A tryptophan on a loop stands out among the aromatic, aliphatic and charged residues of this site on SkfE, the bacterial SkfA peptide export ATP-binding protein. Its partner here is a helical minibinder of 88 residues. Nothing is measured in a laboratory: structures and effects alike are computed predictions.

Target sequence: MLARLSNVTKRYGRTEGVHDLSLELYPGQAVGLLGLNGSGKTTTLKLLAGMLFPTQGRVEVLGRPPRDNRGQIAYLSDADNLYAWMTPADAERFMRGLYPDFSPRRYRELLDFLEVPRQGYRAMSRGQRARLRLAMVLAREARLFLLDEPLSGIDVISRDRILKSLVLEWREEACLVLSTHEVSEAEGIFERVLLLREGRLAMDALAEDLRAKGQSVKDAFIEVLS

Starting binder sequence: SSELLKEVIKILKKVMKKELNPEAYFLAKKMLDKPNLTAAELLERAEILYFMVGNNEIAKNAVLALEKFVFEGDEKALEEFIEEAKKQ

A model of the two together, with the target as the first chain:
């Protein structure tokens, strides 16, 4: 077991971001964290990253509080303009300064594969900036990868490149969690799906088991939300 | 409350300057240089900066105070955070 949430509630005043959420993550899994906007996806990822503190319950990564294992966690935020000031060279220096496990060689290989231009970011499309941010994160040698809506609002070509990079950079000792509300774009890479509804875990299923029942991941998503 | 957010930004920059090497600090502080950051935007950036700087109590308390302000309208939480942080 790589990570665990045990009866986790995160409250924001009178609103609960997640409610009594329990789940376990294992090495070698590609996990889809699914749900509509506001269902608790971002809150769940931030709790696993140690960026938020649960109101109730416990979060563990590698058997300890997430902040004790920050060096083993890579987090990709949904915010498009967070790093908009950087060139790919700036991003390399930034990541090297923050993360001892960042691989400049892997980063440069990812820039080439993802077709990220080496010129200034102002000339980059939204899709090119998304590919840059992904290269920054995947160049980490982390055990837990937490990707918040990495495909949202970008072009089809960028989505295809991102999905291919996730498959090619797959690590058996790591867990990949990709959140999305647009299931059909990424369902082919998920071997397990966790579906959130109104801050609660509504489904935890293997994609293979859904197929054995004649369901796609998208079908199951629609059925649970209906 | 714009003035309170400006004070929180100053405190966070001091934390980053203390905790990060100079090159990382210079690049990271630009996350806080966006003009007219909303409280919600500042909270998101503070969470990320707290992740970057590790176990820093001022950064933790900034996140907690901003959370109360954004979600509960608790302006006093920011004022108390600022007052306490200035004692450092």
């Amino acid at each position: 077991m790589l990570a665990r949430l045990s009866n986790v509630t995160k409250r924001y005043g009178r609103t609960e971001g997640v409610h009594d959420l329990s789940l376990e993550l294992y090495p070698g899994q590609a996990v889809g964290l699914l749900g509509l906007n506001g269902s608790g996806k971002t809150t769940t990822l931030k709790l696993l990253a140690g960026m938020l503190f649960p109101t109730q319950g416990r979060v563990e990564v590698l058997g300890r509080p997430p902040r004790d294992n920050r060096g083993q966690i890579a987090y990709l935020s949904d915010a498009d303009n967070l790093y908009a000031w950087m060139t790919p060279a700036d991003a390399e220096r930034f990541m090297r300064g923050l993360y001892p496990d960042f691989s400049p060689r892997r980063y440069r290989e990812l820039l080439d594969f993802l077709e990220v231009p080496r010129q200034g970011y102002r000339a980059m499309s939204r899709g090119q900036r998304a590919r840059l941010r992904l290269a920054m994160v995947l160049a980490r040698e982390a055990r837990l990868f937490l990707l918040d809506e990495p495909l949202s609002g970008i072009d089809v070509i960028s989505r295809d490149r991102i999905l291919k990079s996730l498959v090619l950079e797959w690590r058996e000792e790591a867990c990949l969690v990709l959140s999305t509300h647009e299931v059909s774009e990424a369902e082919g890479i998920f071997e397990r799906v966790l579906l959130l509804r109104e801050g609660r875990l509504a489904m935890d299923a293997l994609a293979e088991d859904l197929r054995a029942k004649g369901q796609s991941v998208k079908d199951a998503f629609i059925e649970v939300l209906s | 409350s714009s003035e309170l957010l400006k004070e929180v930004i100053k405190i966070l920059k001091k934390v980053m300057k203390k905790e990060l090497n100079p090159e990382a600090y210079f690049l990271a502080k630009k996350m806080l240089d966006k003009p007219n950051l909303t409280a919600a935007e500042l909270l998101e950036r503070a969470e990320i900066l707290y992740f970057m700087v590790g176990n820093n109590e001022i950064a933790k308390n900034a996140v907690l105070a901003l959370e109360k302000f954004v979600f509960e309208g608790d302006e006093k939480a920011l004022e108390e955070f600022i007052e306490e942080a200035k004692k450092q």

Binder helix 2 lies against target W85, R93, F94 and L98. Helix 3 meets target K46, M51, F53, R67 and L82, and helix 4 reaches target K10 and Y12. Each variant is made from and compared with the parent sequence, meaning the best design so far.

Per the model, A28R in helix 2 probably impairs recognition of the target severely. The alanine only grazes target F94, and with arginine the binder has no reliable placement. A long, charged side chain may be hard to accommodate beside this aromatic ring.

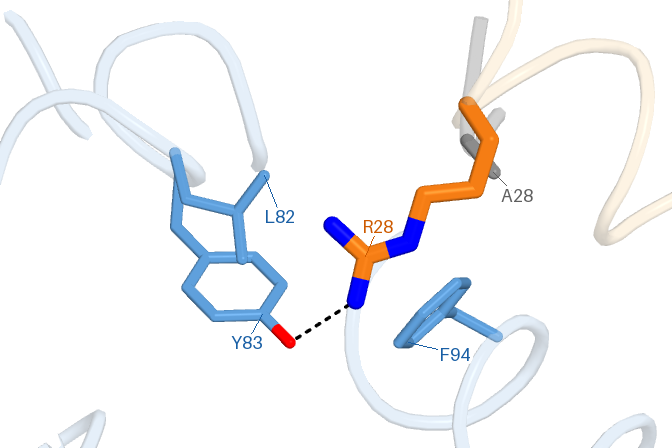
A28R is shown with target L82, Y83 and F94, with the old side chain in gray, the new one in orange and target residues in blue. These views use one predicted model apiece and draw its polar contacts as dashes; the text goes by what most predictions agree on, which may be fewer bonds.

With A28T, the predicted hold of the binder on the target is about the same. Threonine rests against target F94, while nearby contacts shift: binder L27 trades packing on target W85 for a backbone hydrogen bond, and binder A24 leaves target G97. A small, neutral residue seems tolerated, but the parent sequence keeps alanine.

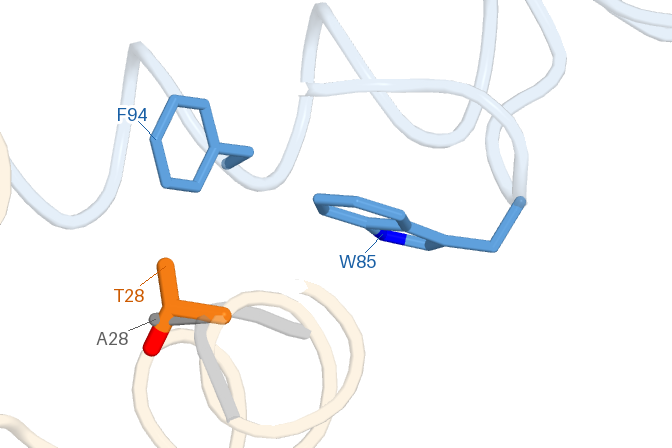
A28T is shown with target W85 and F94.

E67I in helix 4 is expected to leave the binder binding the target far less tightly. The glutamate forms a salt bridge with target K10 and lies against target Y12. Isoleucine cannot pair with the lysine, which may be why no dependable complex emerges.

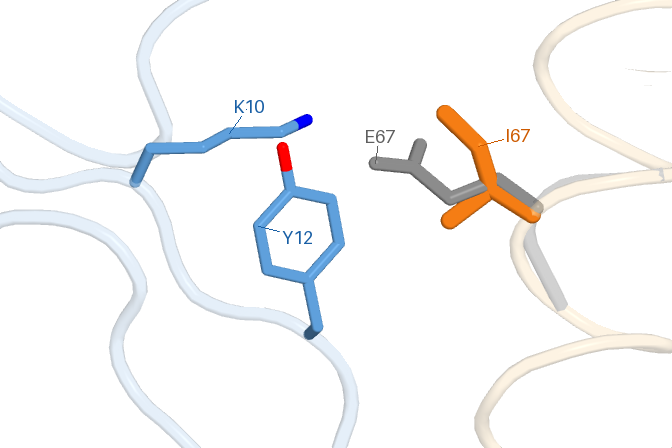
E67I, overlaid on the parent pose, is shown with target K10 and Y12.

The computed binding call for K30R in helix 2 is essentially no change. Lysine and arginine both lean on target W85, and either long, basic side chain can plausibly cover the indole ring. Lysine stays.

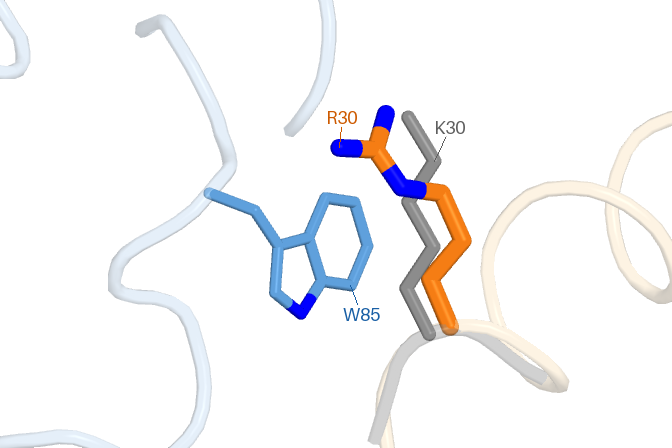
K30R is shown with target W85.

Per the model, E47A in helix 3 probably impairs recognition of the target. Alanine still touches target M51 but gives up the glutamate's packing and salt bridge with target K46. Binder E44 pairs with that lysine instead, apparently without making up the difference, and binder Y50 loses its backbone hydrogen bond to target R67. The glutamate is retained.

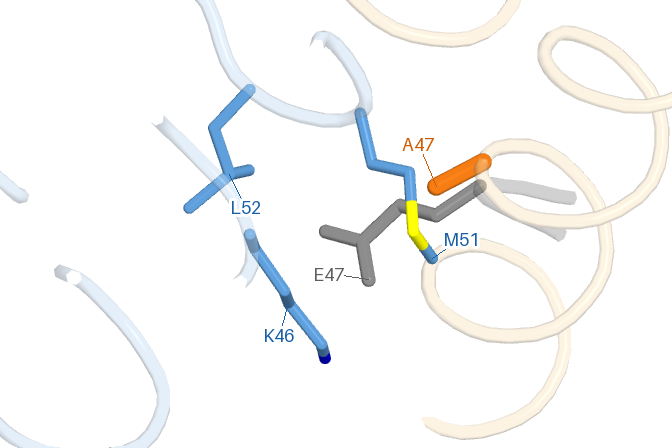
E47A is shown with target K46, M51 and L52.

With E67L, the modelled hold of the binder on the target loosens greatly. The glutamate that meets target K10 and Y12 is gone, and the binder cannot be placed with confidence. Leucine fares like isoleucine, suggesting that the missing carboxylate matters more than where the side chain branches.

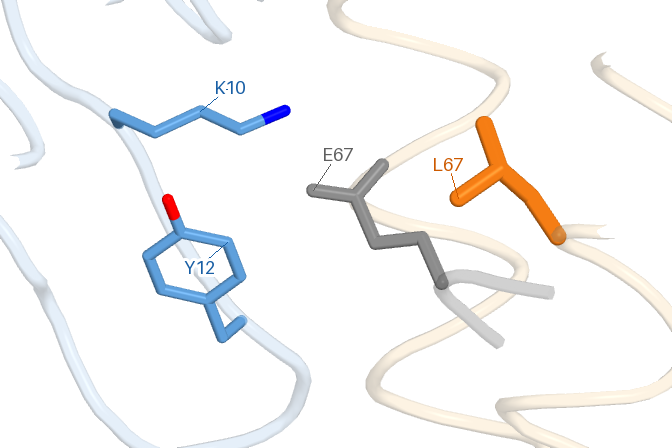
E67L, overlaid on the parent pose, is shown with target K10 and Y12.

Y50R in helix 3 is predicted to leave the binder binding much less tightly. The tyrosine sits against target F53 and R67 and hydrogen bonds to the latter, whereas the arginine variant yields no trustworthy arrangement. A positive charge probably suits neither the phenyl ring nor the neighboring target arginine.

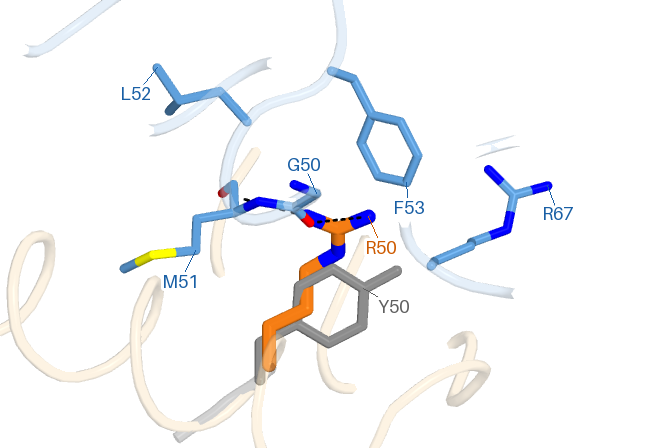
Y50R is shown with target G50, M51, L52, F53 and R67.

The computed binding call for Y50L is a gain. Leucine gives up the hydrogen bonds to target R67, yet still packs against it and target F53, and adds target M51. Binder I48 now reaches target M51 and Y75, and binder F51 also meets that tyrosine. A smaller hydrophobic residue may let helix 3 seat more closely. Y50L enters the parent sequence.

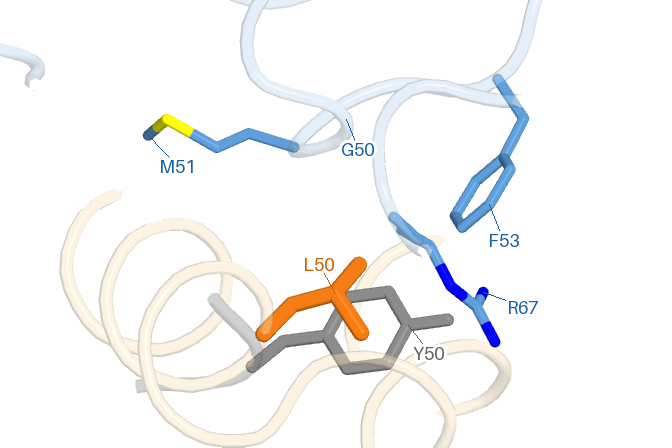
Y50L is shown with target G50, M51, F53 and R67.

Per the model, N55M in the loop after helix 3 probably leaves recognition of the target intact. Methionine stays against target R67 but lacks the asparagine's hydrogen bonds to target R67 and D68, and binder E44 comes near the like charge of target D78. Those hydrogen bonds appear to add little net benefit. The change is not carried forward.

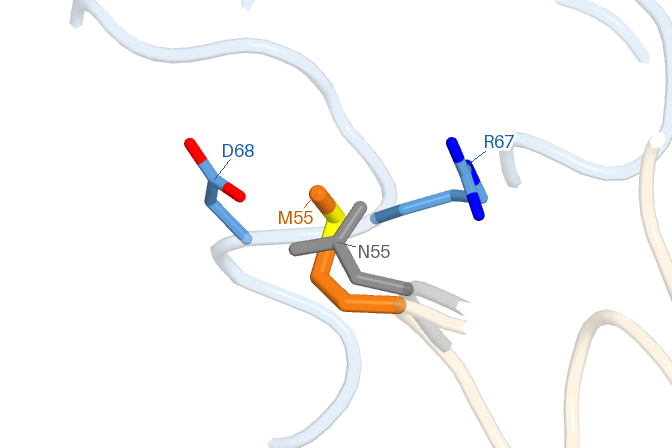
N55M is shown with target R67 and D68.

With F26K in helix 2, the predicted hold of the binder on the target tightens. Neither residue makes a lasting contact with the target, and binder L27 loses its packing on target R93, so the contacts do not explain the result. Lysine may simply suit a position outside the interface better than phenylalanine. F26K joins Y50L in the parent sequence.

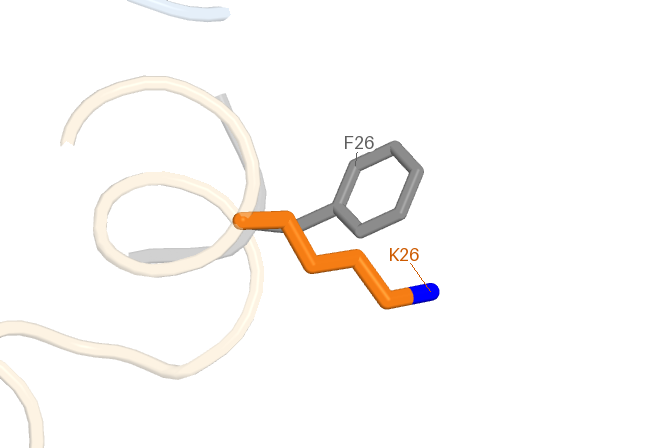
F26K is shown, with no target residue near enough to draw.

E67Y is expected to leave the binder binding the target far less tightly. Tyrosine lies against target Y12 and L52, but the salt bridge to target K10 disappears, as does some packing elsewhere, including that of binder L50 on target R67. Aromatic contact seems a poor substitute for the charge pair.

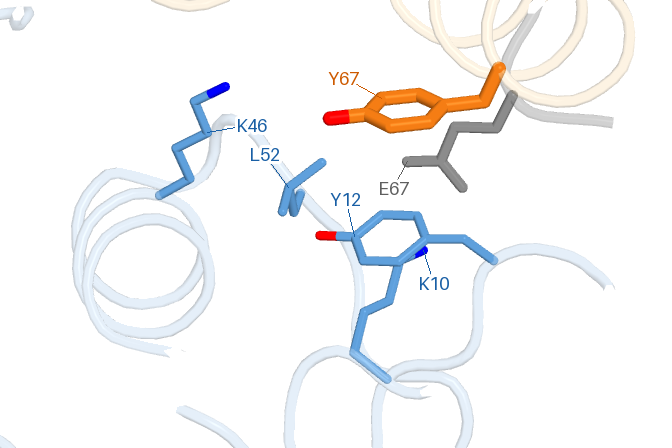
E67Y is shown with target K10, Y12, K46 and L52.

The modelled binding call for E23V in helix 2 is no appreciable change. Glutamate packs and forms a salt bridge with target R93, which valine scarcely reaches. This ion pair appears dispensable, perhaps because water competes well for both partners. The parent sequence keeps glutamate.

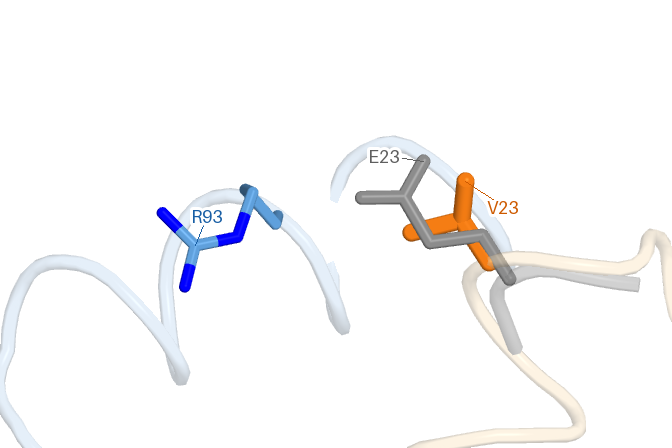
E23V is shown with target R93.

Per the model, M31Y in helix 2 probably leaves recognition of the target intact. Tyrosine preserves the methionine's contact with target W85 and extends to target L82. There seems to be room for a ring but little reward for it, and methionine stays.

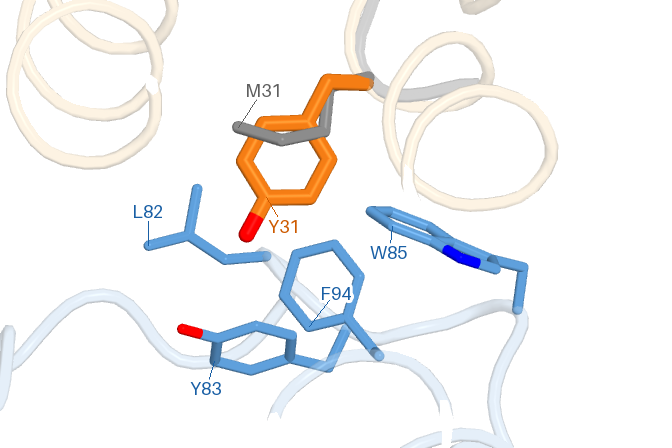
M31Y is shown with target L82, Y83, W85 and F94.

With E67R, the computed hold of the binder on the target loosens sharply. The acidic partner of target K10 becomes a like charge, and no convincing bound structure results. Repulsion may contribute, but loss of the salt bridge is the explanation that also covers isoleucine, leucine and tyrosine.

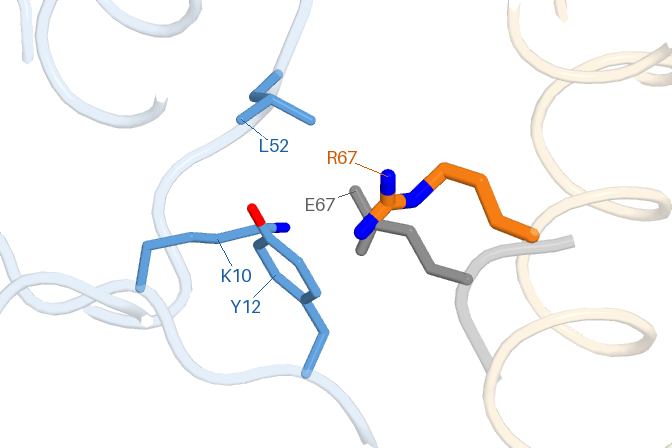
E67R is shown with target K10, Y12 and L52.

L64F in helix 4 is predicted to leave the binder binding less tightly. Both side chains contact target F53, and binder L27 regains target R93, so the contacts offer no clear cause. The larger, rigid ring may fit less comfortably here. Leucine is retained.

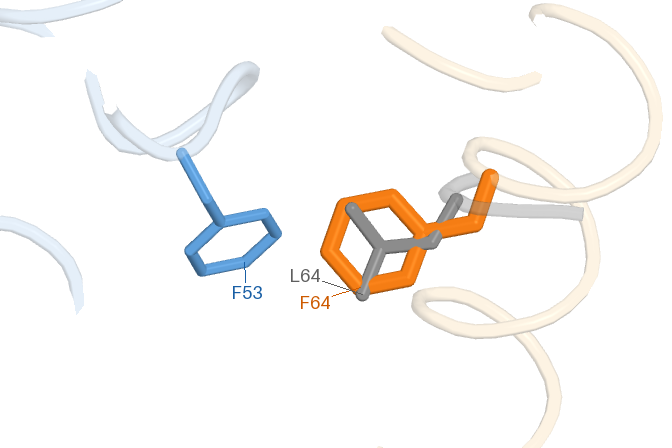
L64F is shown with target F53.

The computed binding call for L49I in helix 3 is a gain. Neither isomer touches the target consistently. Binder L27 returns to target R93, but it also does so with L64F, so that contact is a weak explanation. An indirect effect on the binder's own packing is possible. L49I is carried forward.

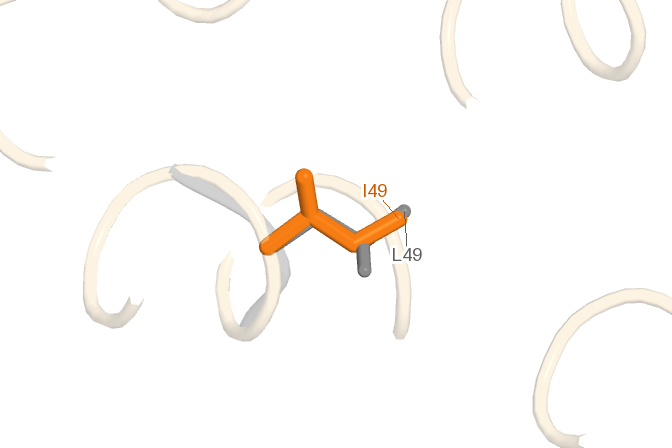
L49I is shown, with no target residue near enough to draw.

The best design overall combines F26K, L49I and Y50L. It is predicted to bind far better than the starting sequence, and its interface is modelled with confidence.

Final binder sequence: SSELLKEVIKILKKVMKKELNPEAYKLAKKMLDKPNLTAAELLERAEIILFMVGNNEIAKNAVLALEKFVFEGDEKALEEFIEEAKKQ

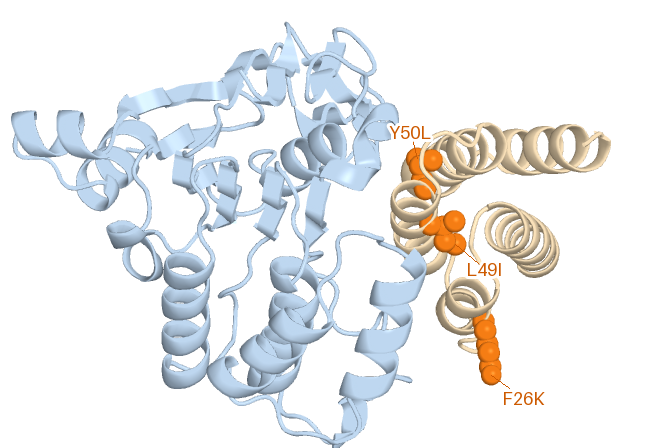
The final complex is shown with the target in pale blue, the binder in pale orange and the side chains changed by F26K, L49I and Y50L as orange spheres.

The predictions favor a binder that lays a hydrophobic face of helix 3 across the site. Binder I48, L50 and F51 gather around target M51, with further contacts to target F53, Y75, L82 and Y99, while binder M52 covers target F94 and L98. Of these binder positions only 50 is varied, and there leucine is preferred to tyrosine, with arginine far behind. Acidic side chains complete the arrangement: binder E67 pairs with target K10 and tolerates none of the replacements tried, and binder E47 pairs with target K46 and outperforms alanine.

Helix 2 covers target W85, R93 and F94 and is more permissive, accepting valine at binder position 23, arginine at 30 and tyrosine at 31, though position 28 appears to need a small, neutral residue. Away from direct contact, the predictions favor lysine at binder position 26 and isoleucine at 49. They argue against removing the glutamates that face the target lysines, placing arginine at binder position 28 or 50, and enlarging binder L64 to phenylalanine beside target F53.